The target was an Rrf2 family transcriptional regulator from Ktedonobacterales.

Target sequence: MDSHLLANTGWFRIAVQSLVLLAETDGLCKSATIAQELKAHATFLRRVMVSLVQAQIVEAREGRDGGYRLARPPESITLADVYRATRGVCQVEGSASRDISSNARVQQAFSEITCEIEHSFLALLERYTIASLMEKTPNPLNMN

Starting minibinder sequence: MEEIIKELLKFGKKALKFFEENNINSPEVELLKKYIKKGEKSGSIEEELILSVDVFFLLLFLIQKFKEEEERKKQ

The two are predicted to dock like this:
């Protein structure tokens, strides 16, 4: 049983919440502290943090005072950056389908539409940053 | 713009119909139903952005699982 597949829901939400927490923290923050504050499973959080480190959104420091911090200012981290990092690399070349055309007509239709939506979606996400989520109470506007 | 989110929700509804017609009924399909209904009401821009990403990832997950299941049924 692959428990990592079952724990993958909510990657983007946890990543965004982690980055806001790091942006509000002076210095380094240990993964256990982040997991506690977000009430997230520690293993799942560490996987999210690995993705963010690989994307150079977060940096990890080793040592007795180690932990995580933002690798760049929160105003330079767009939600599109976070999306790309949490989308991960799902390149399973070993599953290069030898008969992709036999059951591909449905998969092709889904792939083409999801690619188009993803492109438009990223353009939307590029307009928002981690700073935009932390500096203002996300109040949808004024009280009506 | 909420137009992009609306297009994602329309695609999600089409995918949901496809899954139901092919007897794909899993907790992930039920979660997709919940997210689509939640997205039909207005929310803050943060809520809409988070929900739309969750819908997109869930769709990618379901499409991948469908692909894997179809390959197994050929054995």
């Amino acid at each position: 049983m692959d428990s990592h597949l079952l724990a993958n829901t909510g990657w983007f939400r946890i990543a965004v919440q982690s980055l806001v927490l790091l942006a509000e923290t002076d210095g380094l923050c240990k993964s256990a502290t982040i997991a506690q504050e977000l009430k997230a499973h520690a293993t799942f959080l560490r996987r999210v943090m690995v993705s963010l480190v690989q994307a150079q959104i977060v940096e990890a420091r080793e040592g007795r005072d180690g932990g995580y911090r933002l690798a760049r200012p929160p105003e330079s981290i767009t939600l599109a950056d976070v999306y790309r990092a949490t989308r991960g690399v799902c390149q399973v070349e070993g599953s290069a389908s030898r008969d992709i055309s036999s059951n591909a007509r449905v998969q092709q239709a889904f792939s083409e539409i999801t690619c188009e939506i993803e492109h438009s979606f990223l353009a939307l996400l590029e307009r928002y940053t981690i700073a935009s989520l932390m500096e203002k109470t996300p109040n949808p506007l004024n009280m009506n | 713009m909420e137009e992009i989110i609306k297009e994602l929700l329309k695609f999600g509804k089409k995918a949901l119909k496809f899954f139901e017609e092919n007897n794909i009924n899993s907790p992930e399909v039920e979660l997709l139903k919940k997210y689509i209904k939640k997205g039909e009401k207005s929310g803050s821009i943060e809520e809409e952005l988070i929900l739309s990403v969750d819908v997109f990832f869930l769709l990618l997950f379901l499409i991948q699982k469908f692909k894997e299941e179809e390959e197994r049924k050929k054995q």

Nothing was tested at the bench, and every structure and effect on binding described here is a model's prediction.

## Trial 1: Glu2Ser/Leu8Ile

The binder carrying Glu2Ser/Leu8Ile was predicted to outperform the starting design, and it became the parent for the next trial. In the binder's first helix, Leu8 had rested against target Ile117, whereas Ile8 reached both Ile117 and Phe121. Binder Leu49 also met Phe121, and Ser2, in the N-terminal loop, grazed target Leu124. The branching of isoleucine may have suited this nonpolar surface, although the two mutations were not tested separately.

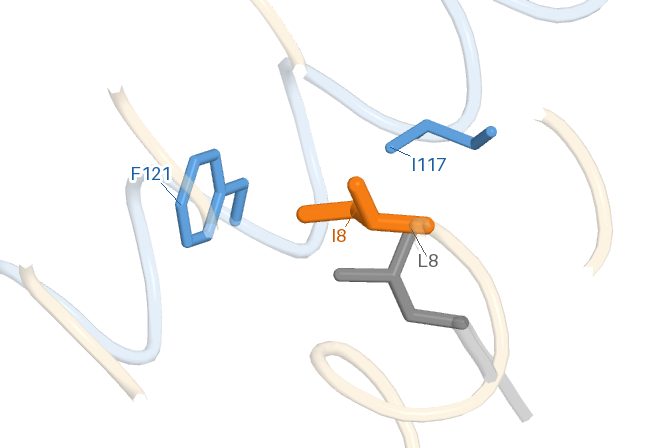
Leu8Ile beside target Ile117 and Phe121, with the old side chain in gray, the new one in orange and target residues in blue. Dashes in these pictures mark polar contacts in a single prediction; a bond that most other predictions lack is treated as absent in the text.

## Trial 2: Phe57Trp/Gln64Asn

Under Phe57Trp/Gln64Asn, predicted affinity went down, and the parent was kept. In the third helix, Trp57 gained a hydrogen bond to target Tyr83 and exchanged target Phe12 for Trp11. Position 64 made no lasting contact in either form. The binder shifted, and its Phe18 left target Val106 and Phe110, suggesting that the larger ring was accommodated at the expense of packing elsewhere.

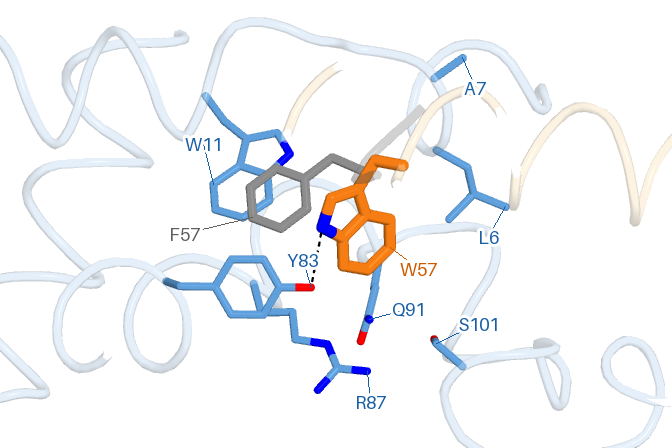
Phe57Trp with nearby target residues, including Trp11, Tyr83 and Arg87.

## Trial 3: Ser2Thr/Ile4Leu

Modelled binding by the Ser2Thr/Ile4Leu variant trailed far behind that of the parent, which was retained. Ile4, in the first helix, had covered target Ile117, Ser120 and Phe121, but Leu4 touched only Leu124, and Thr2 made no persistent contact. The binder moved, separating its Ile8 from target Ile117 and its Phe11 from target Phe110. Side-chain shape probably mattered here, since leucine is about as hydrophobic as isoleucine.

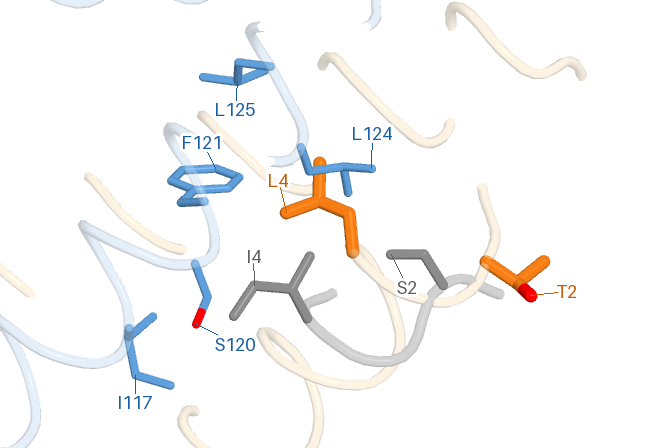
Ile4Leu and Ser2Thr near target Ile117, Ser120, Phe121 and Leu124.

## Trial 4: Glu46Ser/Ile50Val

For binding, Glu46Ser/Ile50Val was predicted to be severely detrimental, and it was discarded. In the parent's third helix, Glu46 lay against target Leu133, and Ile50 against target Phe12 and Arg13. Both mutations shortened side chains and could have removed buried surface. The variant could not be placed reliably on the target, however, so its contacts were unknown.

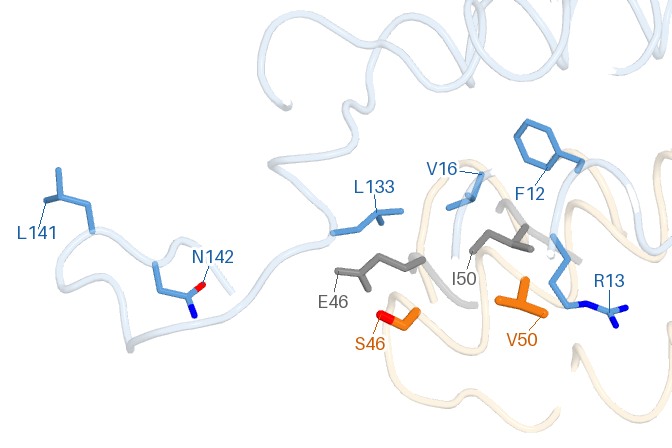
Glu46Ser and Ile50Val near target Phe12, Arg13 and Leu133.

## Trial 5: Asn22His/Glu70Asp

The predicted interface with Asn22His/Glu70Asp was likely poorer than that of the parent, which stayed in place. Glu70, late in the third helix, had hydrogen-bonded to target Asn103, which the shorter Asp70 only brushed. Neither residue at position 22 engaged the target consistently. Binder Leu49 and Ile50 also lost hydrophobic contacts, so the decline could not be assigned to the hydrogen bond alone.

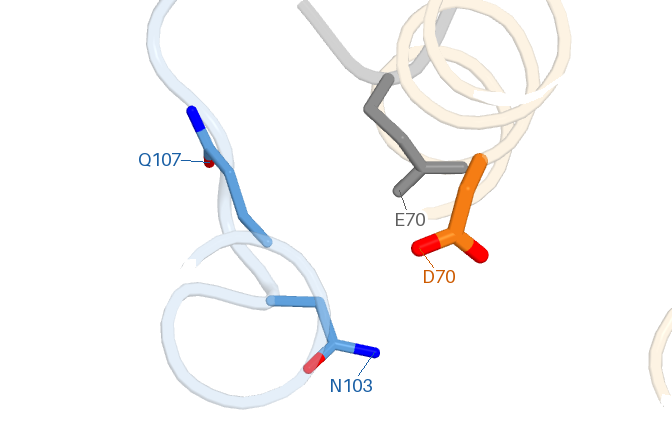
Glu70Asp beside target Asn103 and Gln107.

## Trial 6: Phe56Leu/Lys74Asn

Calculations indicated that Phe56Leu/Lys74Asn favored complex formation, and this variant became the parent. Midway along the third helix, Phe56 had touched target Tyr83, Thr114, Ile117 and Glu118, while Leu56 touched Phe121 instead. Position 74 stayed clear of the interface. Binder Ile63 gained target Ser111, and binder Asn22 replaced Glu70 as the hydrogen-bond partner of target Asn103. The smaller residue at 56 may have let the helices settle more comfortably despite making fewer contacts itself.

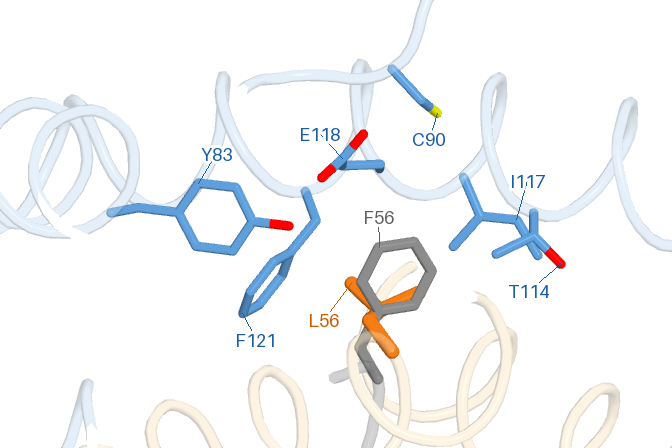
Phe56Leu among target Tyr83, Thr114, Ile117, Glu118 and Phe121.

## Trial 7: Asn22Ser/Phe66Leu

The binder bearing Asn22Ser/Phe66Leu was expected to roughly match the parent, and it was not adopted. Ser22, in the first helix, lost the hydrogen bond to target Asn103. Leu66, in the third, also let go of Asn103 but stayed against target Gln107. These contacts with an exposed amide, which water can readily satisfy, apparently contributed little.

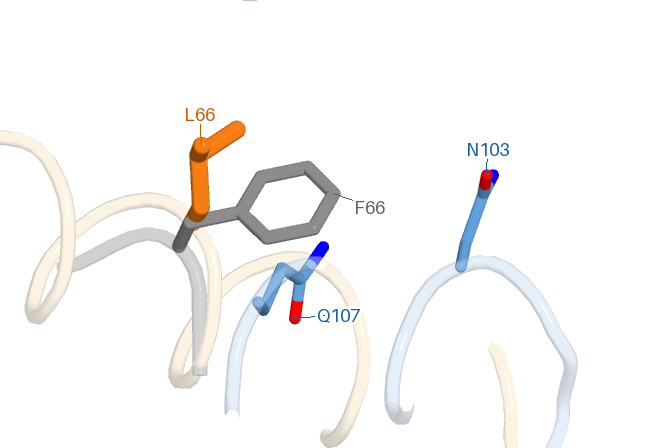
Phe66Leu beside target Asn103 and Gln107.

## Trial 8: Asp54Ser/Glu70Asp

With Asp54Ser/Glu70Asp, computed affinity fell sharply, and the parent remained. Both positions lay in the third helix, where Asp54 had rested on target Thr9 and Glu70 had only skimmed target Gln107. No trustworthy bound arrangement emerged for the variant, and these modest parental contacts did not explain so large a loss.

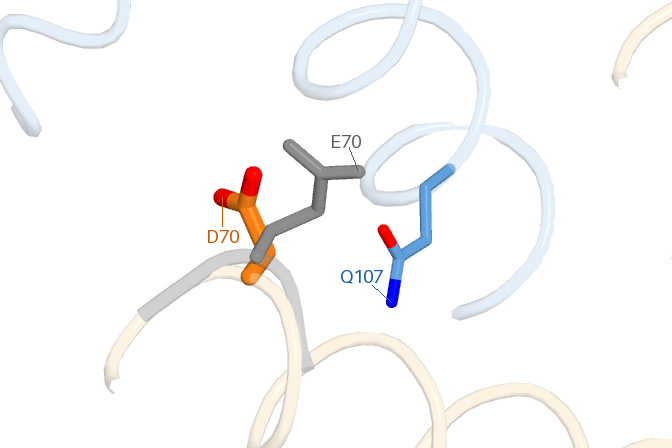
Glu70Asp near target Gln107, with the variant laid onto the parent's pose.

## Trial 9: Ala15Gly/Ile45Trp

Predicted binding by the Ala15Gly/Ile45Trp variant fell far short of the parent's, and both mutations were dropped. Binder Ala15 had lightly touched target Phe110, and binder Ile45 had leaned on target Tyr128. The model found no dependable placement for the variant. Glycine could have loosened the first helix, or tryptophan could have crowded the start of the third.

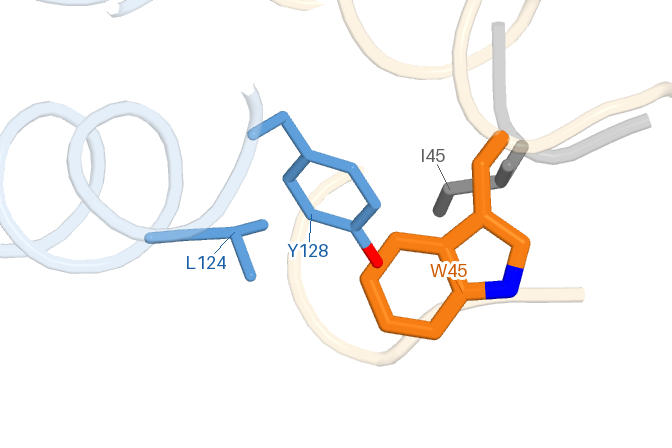
Ile45Trp near target Leu124 and Tyr128, with the variant superimposed on the parent's pose.

## Trial 10: Phe18Tyr/Ser52Gly

The Phe18Tyr/Ser52Gly pair was predicted to be beneficial for binding and was carried forward. In the first helix, Tyr18 preserved the ring's packing against target Val106 and Phe110 and took over the hydrogen bond to target Asn103 from binder Asn22. Gly52, in the third helix, only grazed target Phe121, where serine had packed, while binder Phe57 gained target Asn8 and Thr86. Tyrosine plausibly suited the border between nonpolar and polar surface, but the room freed by glycine may also have helped.

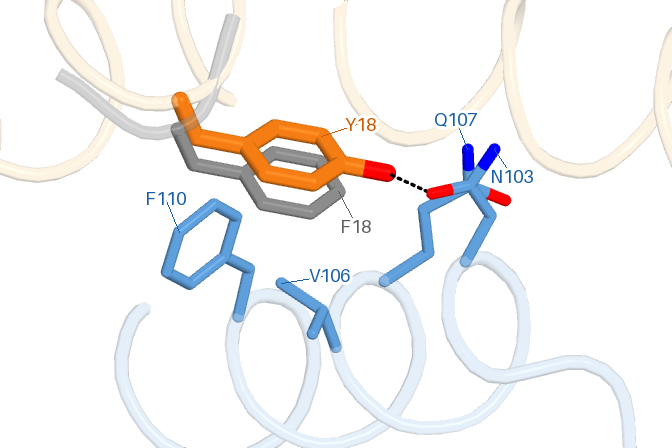
Phe18Tyr beside target Asn103, Val106, Gln107 and Phe110.

## Trial 11: Val53Thr/Leu56Phe

The modelled interface for Val53Thr/Leu56Phe was likely much worse than the parent's, so the variant was set aside. In the third helix, Thr53 kept valine's contacts with target Phe12, Tyr83 and Phe121. Phe56 recovered its earlier broad footprint, but binder Phe57 and Phe61 lost target Asn8 and Ala7, respectively. The restored ring may have wedged the helix away from that target loop, although this trial could not exclude a cost from threonine.

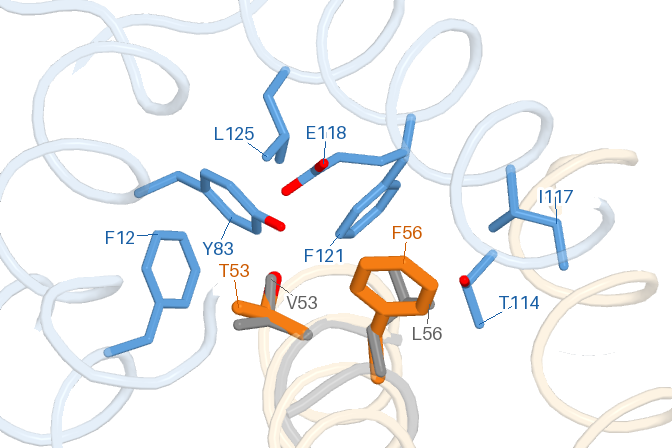
Leu56Phe and Val53Thr among target Phe12, Tyr83, Thr114, Ile117, Glu118 and Phe121.

## Trial 12: Ile4Glu/Lys67Ser

By calculation, Ile4Glu/Lys67Ser disfavored complex formation, and the parent stood. Binder Glu4 formed a salt bridge with target Arg127 but gave up Ile117 and Ser120. Ser67, in the third helix, replaced several glancing contacts with a hydrogen bond to target Gln107. The new polar interactions probably did not repay the loss of hydrophobic packing.

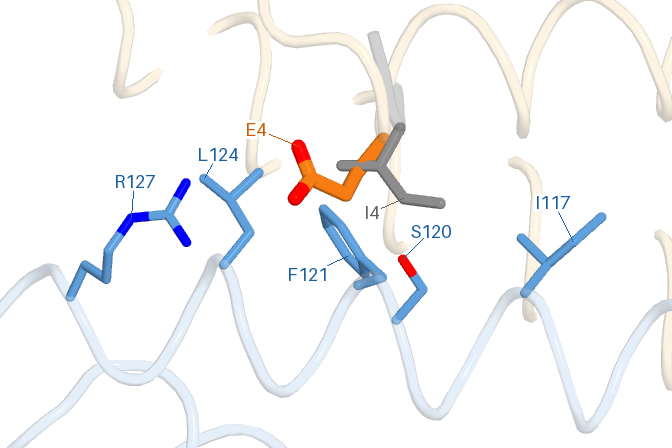
Ile4Glu near target Ile117, Ser120, Phe121, Leu124 and Arg127.

## Trial 13: Val53Thr/Leu60Arg

A binder with Val53Thr/Leu60Arg was predicted to bind about as well as the parent and was not taken further. In the third helix, Leu60 had rested on target Arg87 and Thr114. Arg60 kept Thr114, hydrogen-bonded to the backbone of target Arg87 and Gly88, and formed a salt bridge with target Glu118. Meanwhile, Thr53 lost target Phe121, and binder Phe57 lost target Tyr83 and Thr86. The polar gains and packing losses may have cancelled.

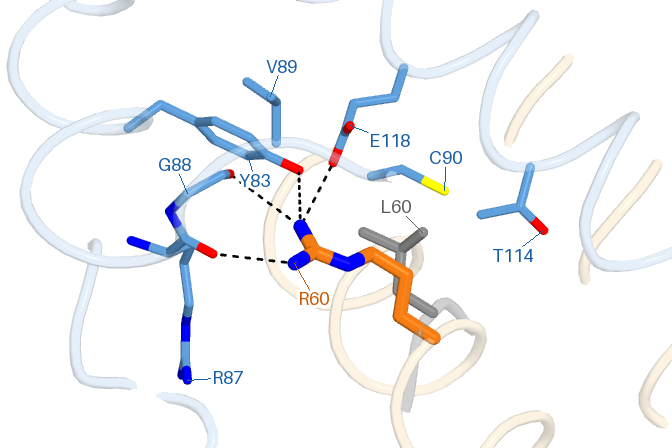
Leu60Arg beside target Arg87, Gly88, Cys90, Thr114 and Glu118.

## Trial 14: Phe11Tyr/Leu56Phe

Under Phe11Tyr/Leu56Phe, expected affinity dropped steeply, leaving the parent unchanged. Tyr11, in the first helix, held target Phe110, Ile113 and Ile117 but lost Thr114, and its hydroxyl gained no hydrogen bond to the target. Binder Phe56 again spread over target Thr114, Ile117 and Glu118. Both variants restoring Phe56 had now fared very poorly, which implicated its bulk without clearing Tyr11.

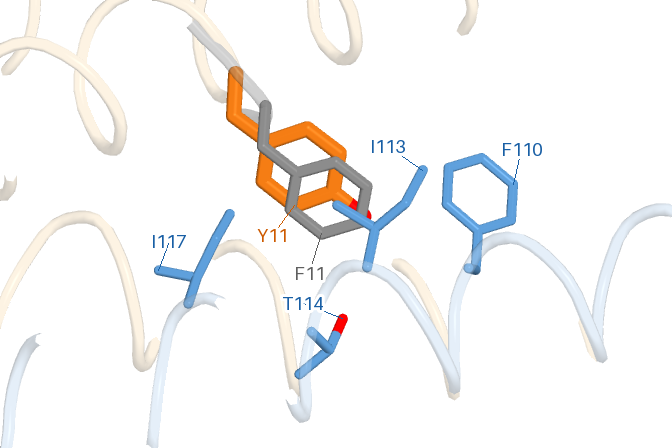
Phe11Tyr against target Phe110, Ile113, Thr114 and Ile117.

## Trial 15: Val53Thr/Glu71Ala

Computed binding by the Val53Thr/Glu71Ala variant surpassed that of the parent, which it replaced. Binder Thr53 stayed on target Phe12 and Tyr83 but released Phe121. Ala71, near the end of the third helix, lost a faint contact with target Ala96, and binder Ile63 gained target Thr114. These small changes did not readily explain the improvement. Val53Thr had now accompanied a loss, a tie and a gain, so threonine seemed tolerated, with the outcome depending on its partner mutation.

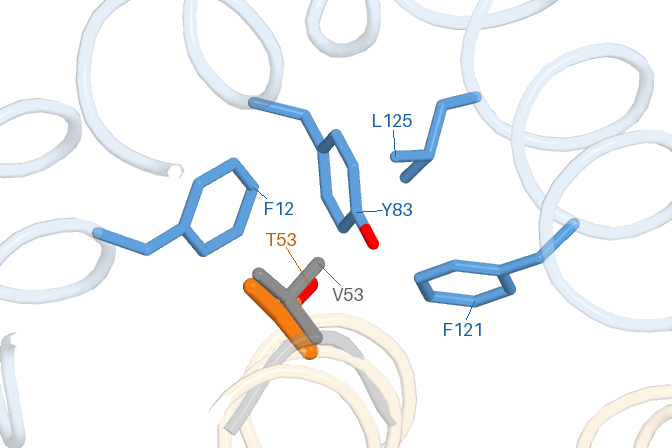
Val53Thr among target Phe12, Tyr83, Phe121 and Leu125.

## Trial 16: Phe11Leu/Gln75Asn

In the model, Phe11Leu/Gln75Asn was detrimental to binding, and it was rejected. Binder Leu11 reached the same target residues as phenylalanine, namely Phe110, Ile113, Thr114 and Ile117, while the terminal position 75 stayed unengaged. Binder Phe57 lost target Thr86, and binder Phe61 lost target Leu6. Leucine may have filled the patch less completely than a flat aromatic ring.

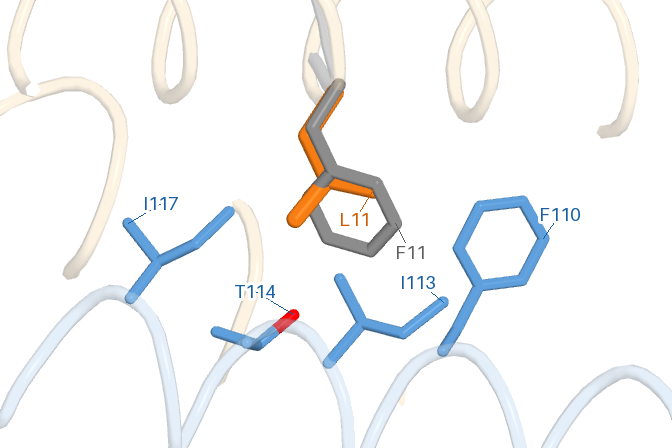
Phe11Leu against target Phe110, Ile113, Thr114 and Ile117.

## Trial 17: Leu49Phe/Phe57Trp

The computed interface for Leu49Phe/Phe57Trp was likely inferior to that of the parent, which was kept. Both third-helix residues enlarged their footprints: Phe49 added target Leu79 and Phe121, while Trp57 added target Trp11, Phe12 and a hydrogen bond to Tyr83. However, binder Ile5, Ile63 and Glu70 lost target Leu124, Thr114 and Gln107, respectively. As in trial 2, added bulk appeared to gain local contacts while disturbing more distant ones.

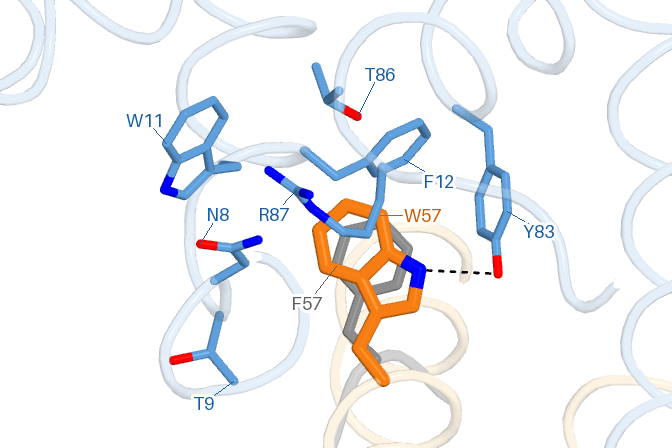
Phe57Trp among target Asn8, Trp11, Phe12, Tyr83, Thr86 and Arg87.

## Trial 18: Glu28Leu/Tyr35Ser

Calculations suggested that Glu28Leu/Tyr35Ser strongly disfavored complex formation, and the parent was retained. In the second helix, Leu28 made a new contact with target Leu5, but Ser35 no longer reached target Thr9 as tyrosine had. Binder Ile5, Phe57 and Phe61 also lost contacts. Tyr35 may have supported the target's N-terminal loop or the binder's own fold, though its role was not isolated.

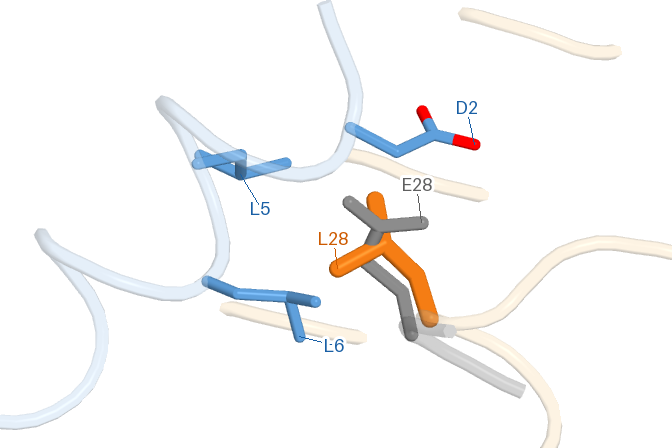
Glu28Leu near target Asp2, Leu5 and Leu6.

## Trial 19: Ile4Glu/Phe11Leu

The binder carrying Ile4Glu/Phe11Leu was predicted to underperform the parent by a wide margin and was discarded. Binder Glu4 again paired with target Arg127 but left Ile117 and Phe121, while binder Leu11 left target Phe110, Ile113 and Thr114. The binder shifted, bringing its Glu7 close to the like-charged target Glu116. Weakening two hydrophobic anchors together probably allowed the first helix to slip.

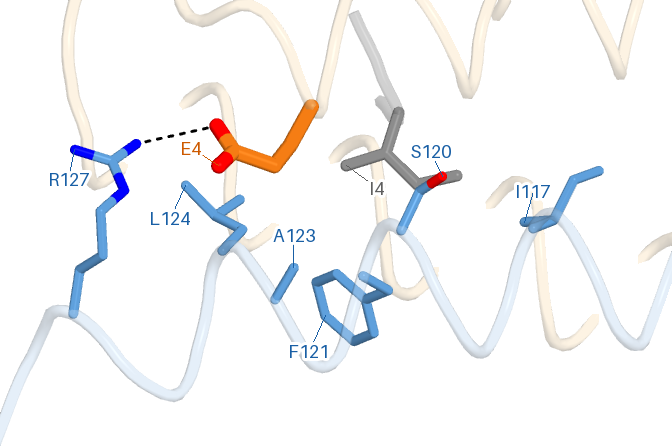
Ile4Glu near target Ile117, Ser120, Phe121, Ala123, Leu124 and Arg127.

## The resulting design

The best design came from trial 15 and carried Glu2Ser/Leu8Ile/Phe18Tyr/Ser52Gly/Val53Thr/Phe56Leu/Glu71Ala/Lys74Asn. It was predicted to bind far better than the starting design, and its interface was modelled with confidence.

Final sequence: MSEIIKEILKFGKKALKYFEENNINSPEVELLKKYIKKGEKSGSIEEELILGTDVLFLLLFLIQKFKEEEARKNQ

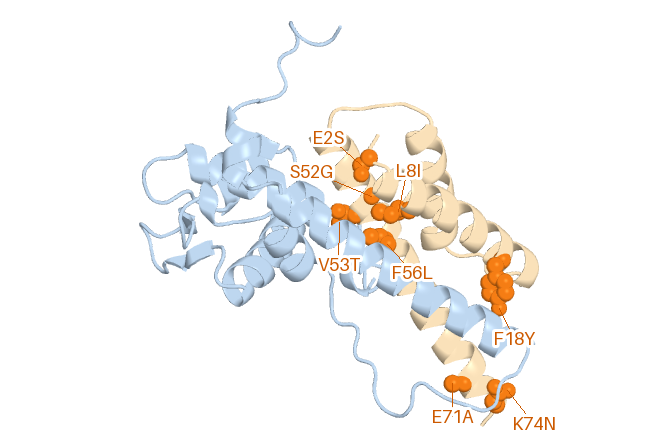
The final complex, with the target in pale blue, the binder in pale orange and side chains that differ from the start as orange spheres.

The predictions favored a well-fitted, largely hydrophobic face built from the binder's first and third helices. On the first, Ile4, Ile5, Ile8 and Phe11 covered the target's helical surface from Phe110 to Leu124, with branched aliphatic side chains at 4 and 8 and an unsubstituted ring at 11. Tyr18 combined aromatic packing with a hydrogen bond to target Asn103.

On the third helix, the predictions favored aliphatic residues at 45, 49 and 50, facing target Tyr128, Leu124 and Phe12. They also favored glycine at 52, a small branched residue at 53, leucine at 56 and phenylalanine at 57, beside target Tyr83 and Arg87. Binder Leu60 and Ile63 extended this packing, while Phe61 and the second helix's Leu31 and Tyr35 held the target's N-terminal loop.

Because mutations came in pairs, individual preferences remained inferences. Taken together, the predictions argued against larger rings at 45, 49, 56 and 57, against shortening side chains at 35, 46, 50 and 54, and against trading hydrophobic anchors for salt bridges.